# Side-chain requirements of an antibody interface with a Mycolicibacterium protein

Target, a pyridoxamine 5'-phosphate oxidase N-terminal domain-containing protein from Mycolicibacterium: MTSFDELALTNFLRRNHRAFLFCRDAAGHPIGYAMRTLTYESGGLYFATYTKSAKVGHLRADPEAACVVKSEDGASWASVRGRVEIYRPCPTEIARILARSSPEVRVPDSVAAKVRDRLLSGKRSFIRLDVEEACAHG

Starting antibody Fv: VH: EVQLVESGGGLVQPGGSLRLSCAASGFNFSNVWMSWVRQAPGKGPEWVANINQDGSTIHYVDSVKGRFTISRDNAKNSLYLQMNSLRAEDTAVYYCARHRFYKGRIFYWGQGTLVTVSS VL: DIQMTQSPSSLSASVGDRVTVTCRASEFVFRNLNWYQQKPGKAPKVLIYAASLLKSGVPSRFSGSGSGTDFTLTISSLQPEDFATYYCQQDEKYPLTFGQGTKLEIK

Modelled complex:
Amino acid sequence: MTSFDELALTNFLRRNHRAFLFCRDAAGHPIGYAMRTLTYESGGLYFATYTKSAKVGHLRADPEAACVVKSEDGASWASVRGRVEIYRPCPTEIARILARSSPEVRVPDSVAAKVRDRLLSGKRSFIRLDVEEACAHG
Amino acid sequence: EVQLVESGGGLVQPGGSLRLSCAASGFNFSNVWMSWVRQAPGKGPEWVANINQDGSTIHYVDSVKGRFTISRDNAKNSLYLQMNSLRAEDTAVYYCARHRFYKGRIFYWGQGTLVTVSS
Amino acid sequence: DIQMTQSPSSLSASVGDRVTVTCRASEFVFRNLNWYQQKPGKAPKVLIYAASLLKSGVPSRFSGSGSGTDFTLTISSLQPEDFATYYCQQDEKYPLTFGQGTKLEIK
């Protein structure tokens, strides 16, 4: 078992954004979603998703979730578990979370503006996974 | 069941020293961050210090830096606070506290041990 | 240091009442805000973490809301065992800091 190191986990989750988020559907069965993370901050793993999507409905009904985040080459990964909050962030939080994204994550200005506008309007929501357990390999 | 049992409190004169101990059980002690939190009579809690899993990362509140030393012994499931150069304002109940698995959340508190610093 | 200011410092309420307590952080703490309940002679116990997540075993009449700097704890229907002092606490930045408390008394 790989030793848990807070700094190493933080660095890994801030640098790697390819993720698989797992929750339960309405029948209680496991279901998984390919996602991109925004960042990892203060024990929270952040995503933005369409507010009316099926995953938001599932996570509101049962907030327990797991997430695997992979390195770009697939050789390393982190598995995290916890509970999810889904909410409409204020403009200051949007700006601060987006500014903490890795410099390697390229987002054109027009795409960033659309994501920001949809978060402000509530068309998109933040998913914040409050990490309670973590395991890493690589 | 998580248990945290503090000991070593007592009456001490200003400038004196005390060593607090905390015996932990009911969880994997070596996998979590631990804290000391104190509460002066009639006041709210004040976080004092924390220490990560292997003792490689430690934080203190400024008012105790240089005087207090947090340490842990994972083989004995024990947390310690060495308190030197004690002052009257250090008078408080001192709680051993466990963070959630990972740092940040202070989820479990012991019963506390009273430290009184008085001439 | 991030100062945590609670309001009110005390209040009186009756069993069955809805009660709200507010907490303001002097700096932005995202959702890194926890709520504790403390009864006389006892250690604090966590009720809510990450602004709105209930700790296991905490009754659903407790709820938390807010993000950033302004946070609220709500008790939807007050029970006799809820008379206590309530503290908010931020864990965004060191030093970790608590509010001064809100004492909830029976009317």
């Amino acid at each position: 078992m790989t030793s848990f190191d807070e700094l190493a986990l933080t660095n890994f989750l801030r640098r790697n954004h390819r993720a698989f988020l797992f929750c339960r559907d309405a029948a209680g069965h496991p279901i998984g979603y390919a996602m991109r993370t925004l960042t990892y901050e203060s024990g929270g793993l952040y995503f933005a998703t369409y507010t009316k999507s099926a995953k938001v409905g599932h996570l509101r009904a049962d907030p327990e979730a797991a997430c695997v985040v992979k390195s770009e080459d697939g050789a390393s990964w982190a598995s995290v578990r916890g509970r999810v909050e889904i909410y409409r962030p204020c403009p200051t939080e949007i700006a601060r979370i987006l500014a903490r994204s890795s410099p390697e994550v390229r987002v054109p200005d027009s795409v960033a503006a659309k994501v920001r506008d949809r978060l402000l309007s509530g068309k998109r929501s933040f998913i914040r996974l409050d990490v309670e357990e973590a395991c890493a390999h690589g | 069941e998580v248990q945290l049992v503090e000991s070593g409190g007592g009456l001490v004169q200003p400038g004196g020293s005390l060593r607090l101990s905390c015996a932990a059980s009911g969880f994997n002690f070596s996998n979590v961050w631990m804290s000391w939190v104190r509460q002066a009579p009639g006041k709210g809690p004040e976080w004092v210090a924390n220490i990560n899993q292997d003792g490689s990362t430690i934080h203190y509140v400024d008012s105790v830096k240089g005087r207090f030393t947090i340490s842990r012994d994972n083989a004995k499931n024990s947390l310690y606070l060495q308190m030197n150069s004690l002052r009257a304002e250090d008078t408080a109940v001192y709680y051993c506290a466990r963070h959630r698995f990972y740092k940040g959340r202070i989820f479990y508190w012991g019963q506390g041990t009273l430290v009184t610093v008085s001439s | 240091d991030i100062q945590m200011t609670q309001s009110p410092s005390s209040l009186s309420a009756s069993v069955g009442d809805r009660v709200t307590v507010t907490c303001r952080a002097s700096e932005f703490v995202f959702r890194n805000l926890n709520w504790y309940q403390q009864k006389p002679g006892k250690a604090p116990k966590v009720l809510i973490y990450a602004a709105s997540l209930l700790k296991s075993g905490v009754p659903s009449r407790f709820s938390g809301s807010g993000s950033g700097t302004d946070f609220t704890l709500t008790i939807s229907s007050l029970q006799p065992e809820d008379f206590a002092t309530y503290y908010c606490q931020q864990d965004e930045k060191y030093p970790l800091t608590f509010g001064q408390g809100t004492k909830l008394e029976i009317k």

The site combined helical residues, including E6, L9, E93 and R96, with a charged strand surface bearing R83, E85, D130 and E132. Antibody residues are marked HC (heavy chain) or LC (light chain), unmarked residues belong to the target, and numbering is sequential along each chain. All structures and binding effects were computed, and none was measured. Each trial was compared with the parent sequence, the best design up to that point.

## CDR-L2 and the strand surface

LC L53Y left the antibody's predicted hold on the target far looser than the parent's. The leucine had packed against R83, E85 and D130, whereas the variant could not be placed with confidence. A long, hydroxyl-tipped ring may have fitted poorly among these residues.

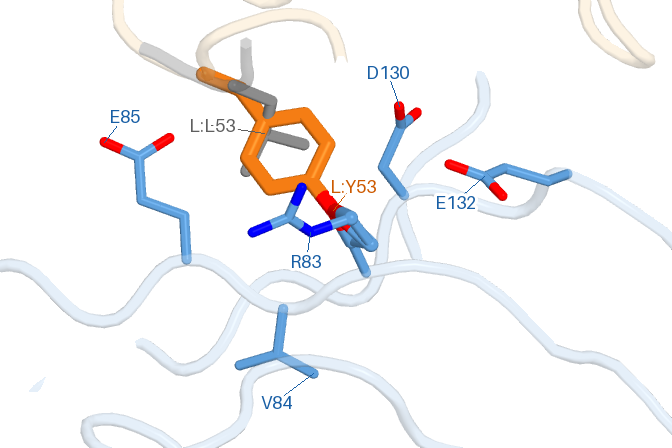
LC L53Y near R83, E85 and D130, with the old side chain gray, the new one orange and target residues blue. Only one of the repeated predictions is pictured each time, with dashes for its possible hydrogen bonds; the description keeps to bonds found in a majority of the models.

With LC S52T/L54Y, the antibody was predicted to bind less readily. Both positions kept their hydrogen bonds, LC T52 to E85 and the LC Y54 backbone to R83. Elsewhere, HC W33 reached E6, but the salt bridges from HC K103 to E6 and LC R31 to E85 were lost. Neither mutation could be blamed individually.

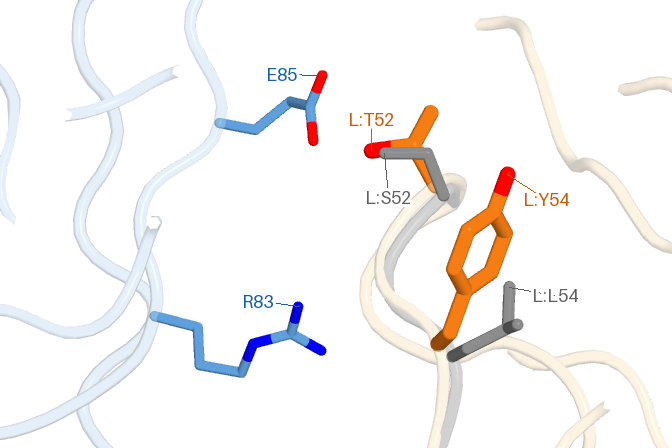
LC S52T/L54Y with target R83 and E85.

## The aromatic residues of CDR-H3 and CDR-L1

For HC F101L/LC F28Y, binding was expected to be weaker than the parent's. HC F101 had spanned F4, E132, E133 and A134, of which leucine reached only A134. LC Y28 stayed against T92 and R96 but left E93, and HC K103 disengaged from E6. Reduced packing at either mutated position could have contributed.

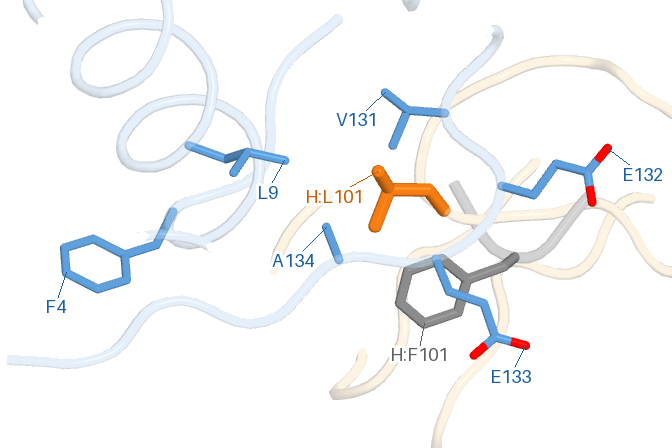
HC F101L with target F4 and E132 to A134.

Introducing LC F28N sharply decreased predicted affinity. The phenylalanine had rested on helical T92, E93 and R96, and no reliable complex emerged without it. A small amide probably could not replace the ring's broad nonpolar face.

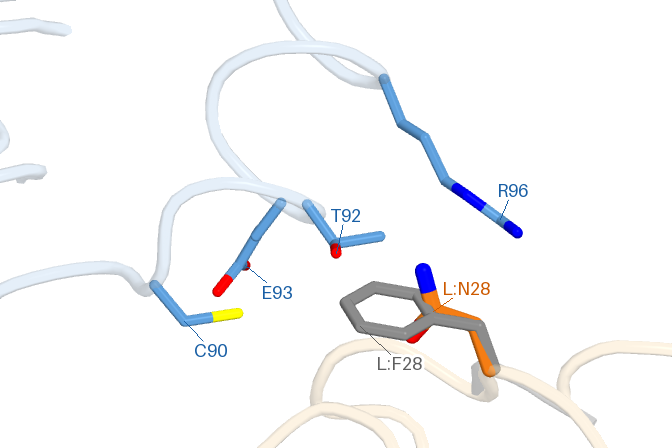
LC F28N laid onto the parent's pose, near target T92, E93 and R96.

## CDR-L2 and the adjoining framework

The LC L53F variant was predicted to bind about as strongly as the parent, which was retained. Phenylalanine preserved the leucine's contacts and added V84, while the LC L54 backbone lost its hydrogen bond to R83. Since a ring was tolerated, the earlier difficulty with tyrosine probably arose from its hydroxyl.

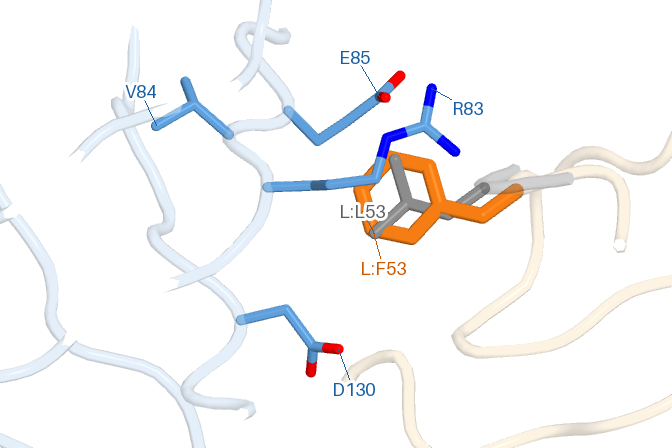
LC L53F with target R83, V84, E85 and D130.

Predicted affinity for LC S52D fell steeply. Serine had hydrogen-bonded to E85, and the aspartate variant had no dependable binding geometry. Replacing a hydroxyl with a carboxylate beside a glutamate presumably exchanged attraction for repulsion.

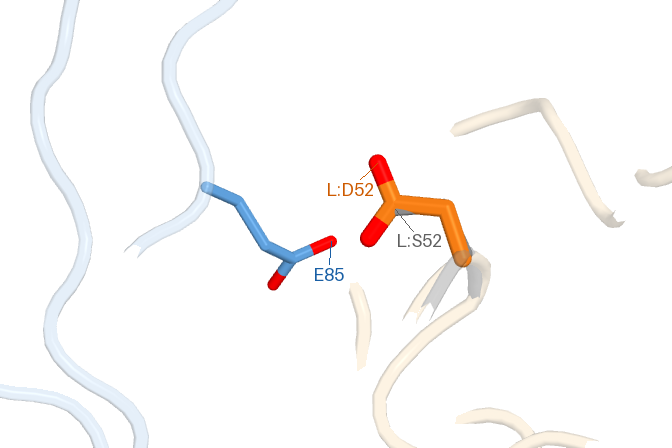
LC S52D laid onto the parent's pose beside target E85.

LC Y49F loosened the modelled hold on the target. This framework tyrosine had hydrogen-bonded to E132, whereas phenylalanine only grazed R83, D130 and E132. HC K103 also lost E6, which HC W33 now contacted. The charged patch appeared to need a polar partner.

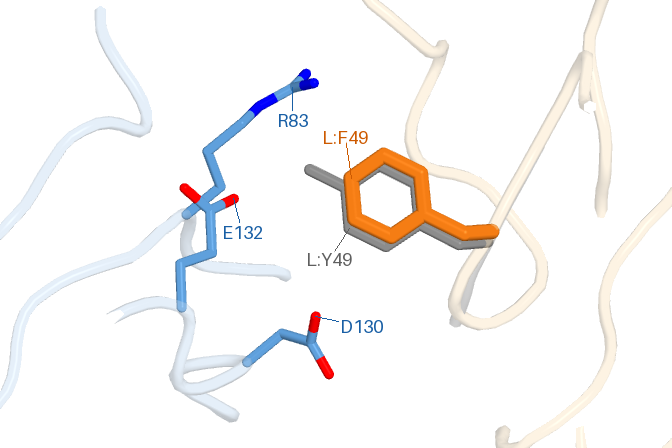
LC Y49F with target R83, D130 and E132.

## The helices and neighbouring strands

Carrying HC K103R/LC F30L, the antibody was predicted to bind more readily, and this variant became the parent. The lysine's salt bridge to E6 disappeared, and arginine made no persistent contact at this stage. At LC position 30, packing shifted from R96 and I97 to E93 and R96. HC F101 gained L9 and HC Y102 gained S42 and G43, although LC F28 lost R96. The interface may have settled differently, but this trial could not apportion the benefit.

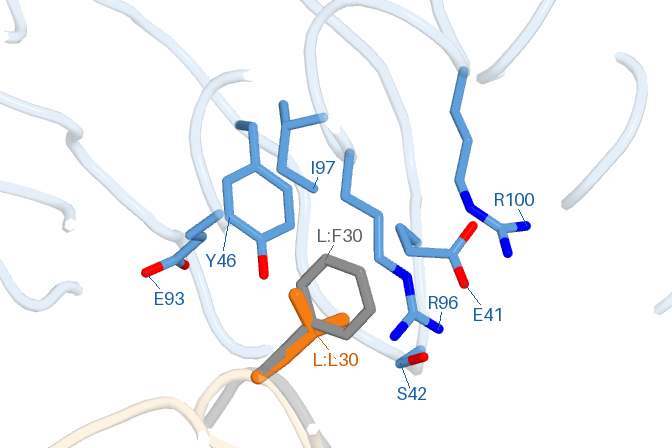
LC F30L with target E93, R96 and I97.

For LC F28H/S52K, binding was expected to be far weaker than the new parent's. Histidine retained T92 and E93 and formed a backbone hydrogen bond to R96, but lost C90. Lysine lay against E85 without keeping serine's hydrogen bond or forming a salt bridge. Either the more polar ring or the longer side chain could have been responsible.

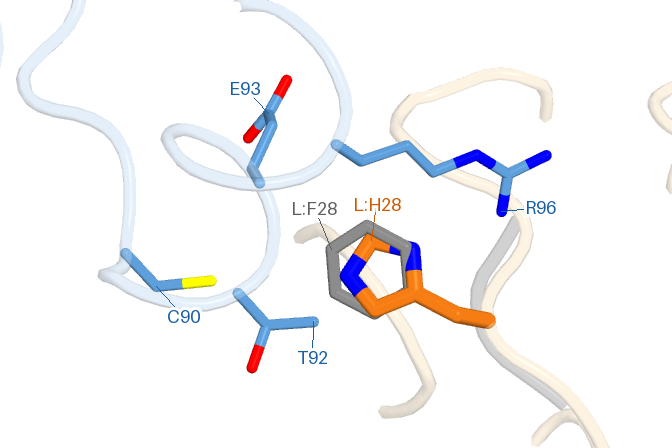
LC F28H with target C90, T92, E93 and R96.

Introducing HC F101L alone decreased predicted affinity. In this parent the ring covered L9, V131, E132 and A134, while leucine touched only E132 and E133. A new salt bridge from HC R100 to D130 did not compensate, suggesting that the ring's reach across the hydrophobic residues mattered.

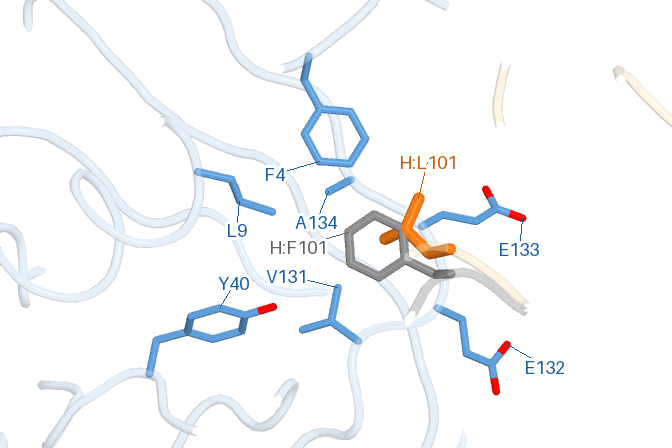
HC F101L with target L9 and V131 to A134.

## Charged contacts of the light chain

The LC Y49E variant was predicted to bind more strongly than the parent and replaced it. Glutamate gave up the hydrogen bond to E132 for a salt bridge with R83. That pairing apparently outweighed two unfavourable approaches, LC E49 to E132 and HC R100 to R83. Unlike phenylalanine, glutamate offered this patch an alternative polar interaction.

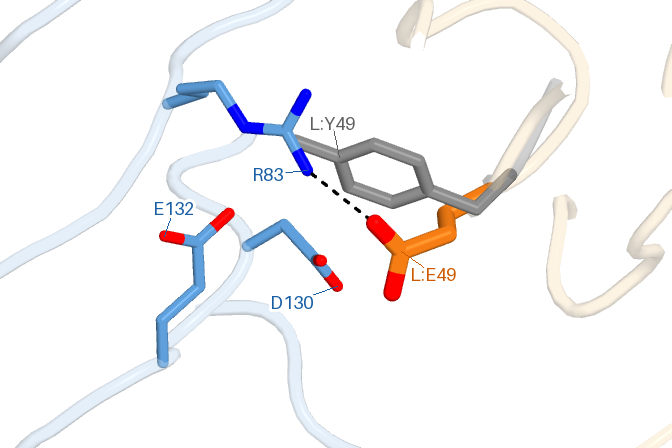
LC Y49E with target R83, D130 and E132.

Predicted affinity rose with LC E92D, which was also carried forward. Like the parent's glutamate, this CDR-L3 aspartate hydrogen-bonded to S42, formed a salt bridge with R96 and lay near the like-charged E41, so local contacts did not explain the gain. The shorter side chain may have adjusted the antibody's seating, since HC W33 and HC T57 now met L7 and HC F101 reached E133.

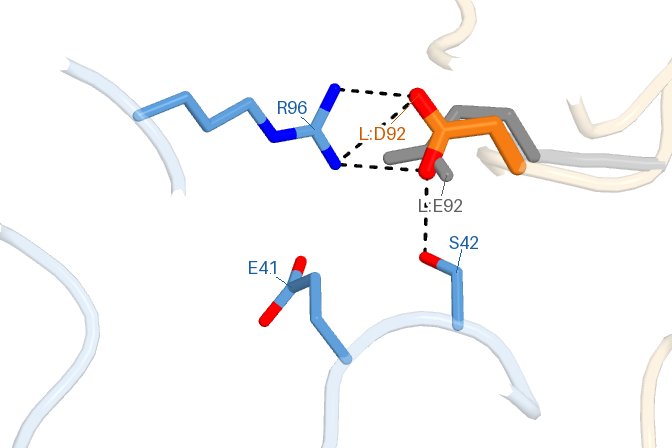
LC E92D with target E41, S42 and R96.

## CDR-H1 and CDR-L1

HC W33S left the predicted hold about as it was, and the parent was kept. Tryptophan had packed on L7, whereas serine merely brushed E6. HC T57 and HC R103 also lost L7, implying that these contacts contributed little.

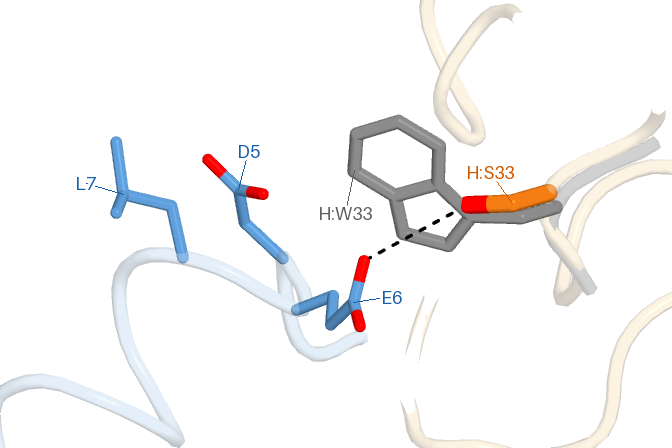
HC W33S with target D5, E6 and L7.

With LC R31Y, the antibody was predicted to bind far less readily. Arginine had lain against E85 and Y87 and formed a salt bridge with E85, while the variant yielded no convincing complex. Tyrosine probably could not reproduce this combination of flexible reach and positive charge.

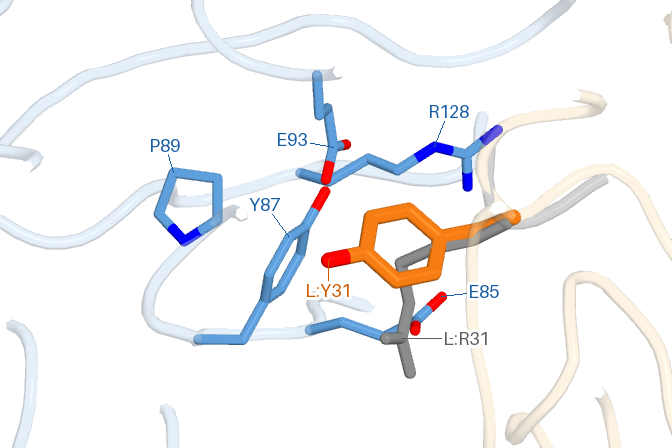
LC R31Y laid onto the parent's pose, near target E85 and Y87.

For the LC L30F reversion, binding was expected to be weaker than the parent's. Phenylalanine kept R96, exchanged E93 for E41 and I97, and was accompanied by loss of the heavy chain's L7 contacts. Leucine thus seemed the better fit in this background, and it may have contributed to the earlier double mutant's gain.

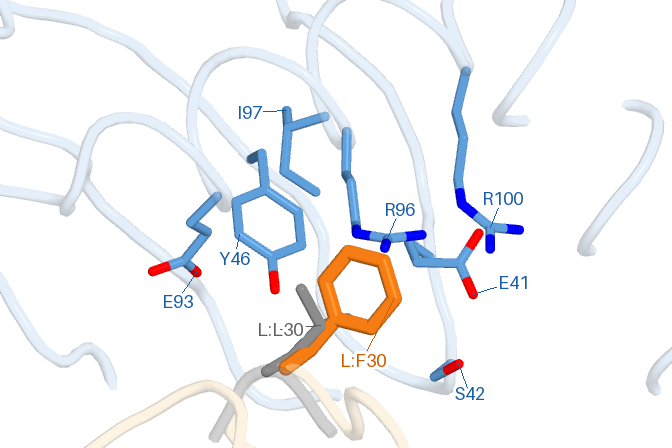
LC L30F with target E41, E93, R96 and I97.

## Requirements of the site

The best design combined HC K103R with LC F30L/Y49E/E92D and was predicted to bind far better than the starting antibody. In its confidently modelled interface, HC R103 formed a salt bridge with E6.

Final sequence: VH: EVQLVESGGGLVQPGGSLRLSCAASGFNFSNVWMSWVRQAPGKGPEWVANINQDGSTIHYVDSVKGRFTISRDNAKNSLYLQMNSLRAEDTAVYYCARHRFYRGRIFYWGQGTLVTVSS VL: DIQMTQSPSSLSASVGDRVTVTCRASEFVLRNLNWYQQKPGKAPKVLIEAASLLKSGVPSRFSGSGSGTDFTLTISSLQPEDFATYYCQQDDKYPLTFGQGTKLEIK

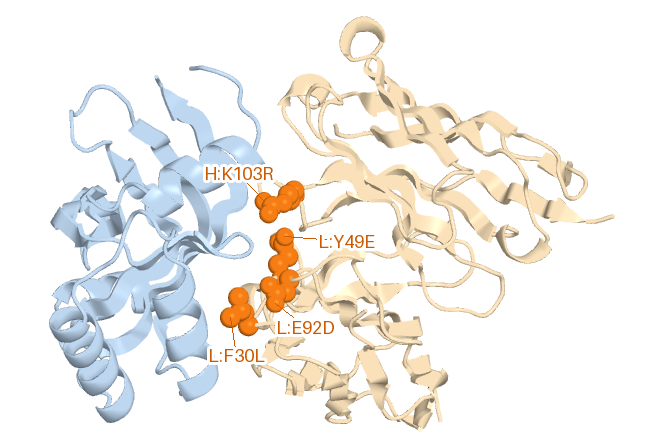
The final complex, with the target pale blue, the antibody pale orange and the side chains that differ from the start as orange spheres.

The predictions favoured phenylalanine at HC 101, across L9, V131 and A134, and at LC 28, against T92 and E93. They preferred leucine at LC 30 and accepted leucine or phenylalanine at LC 53. Among polar contacts, they favoured serine at LC 52 and arginine at LC 31 for E85, glutamate at LC 49 for R83, and aspartate at LC 92 for S42 and R96. HC R100 and HC R105 paired with E132 and D130 but were never varied, and a large side chain at HC 33 appeared dispensable.

The predictions argued against shrinking HC F101 to leucine or LC F28 to asparagine, and against phenylalanine at LC 30 or LC 49. Around E85, they strongly disfavoured aspartate at LC 52 and tyrosine at LC 31 or LC 53.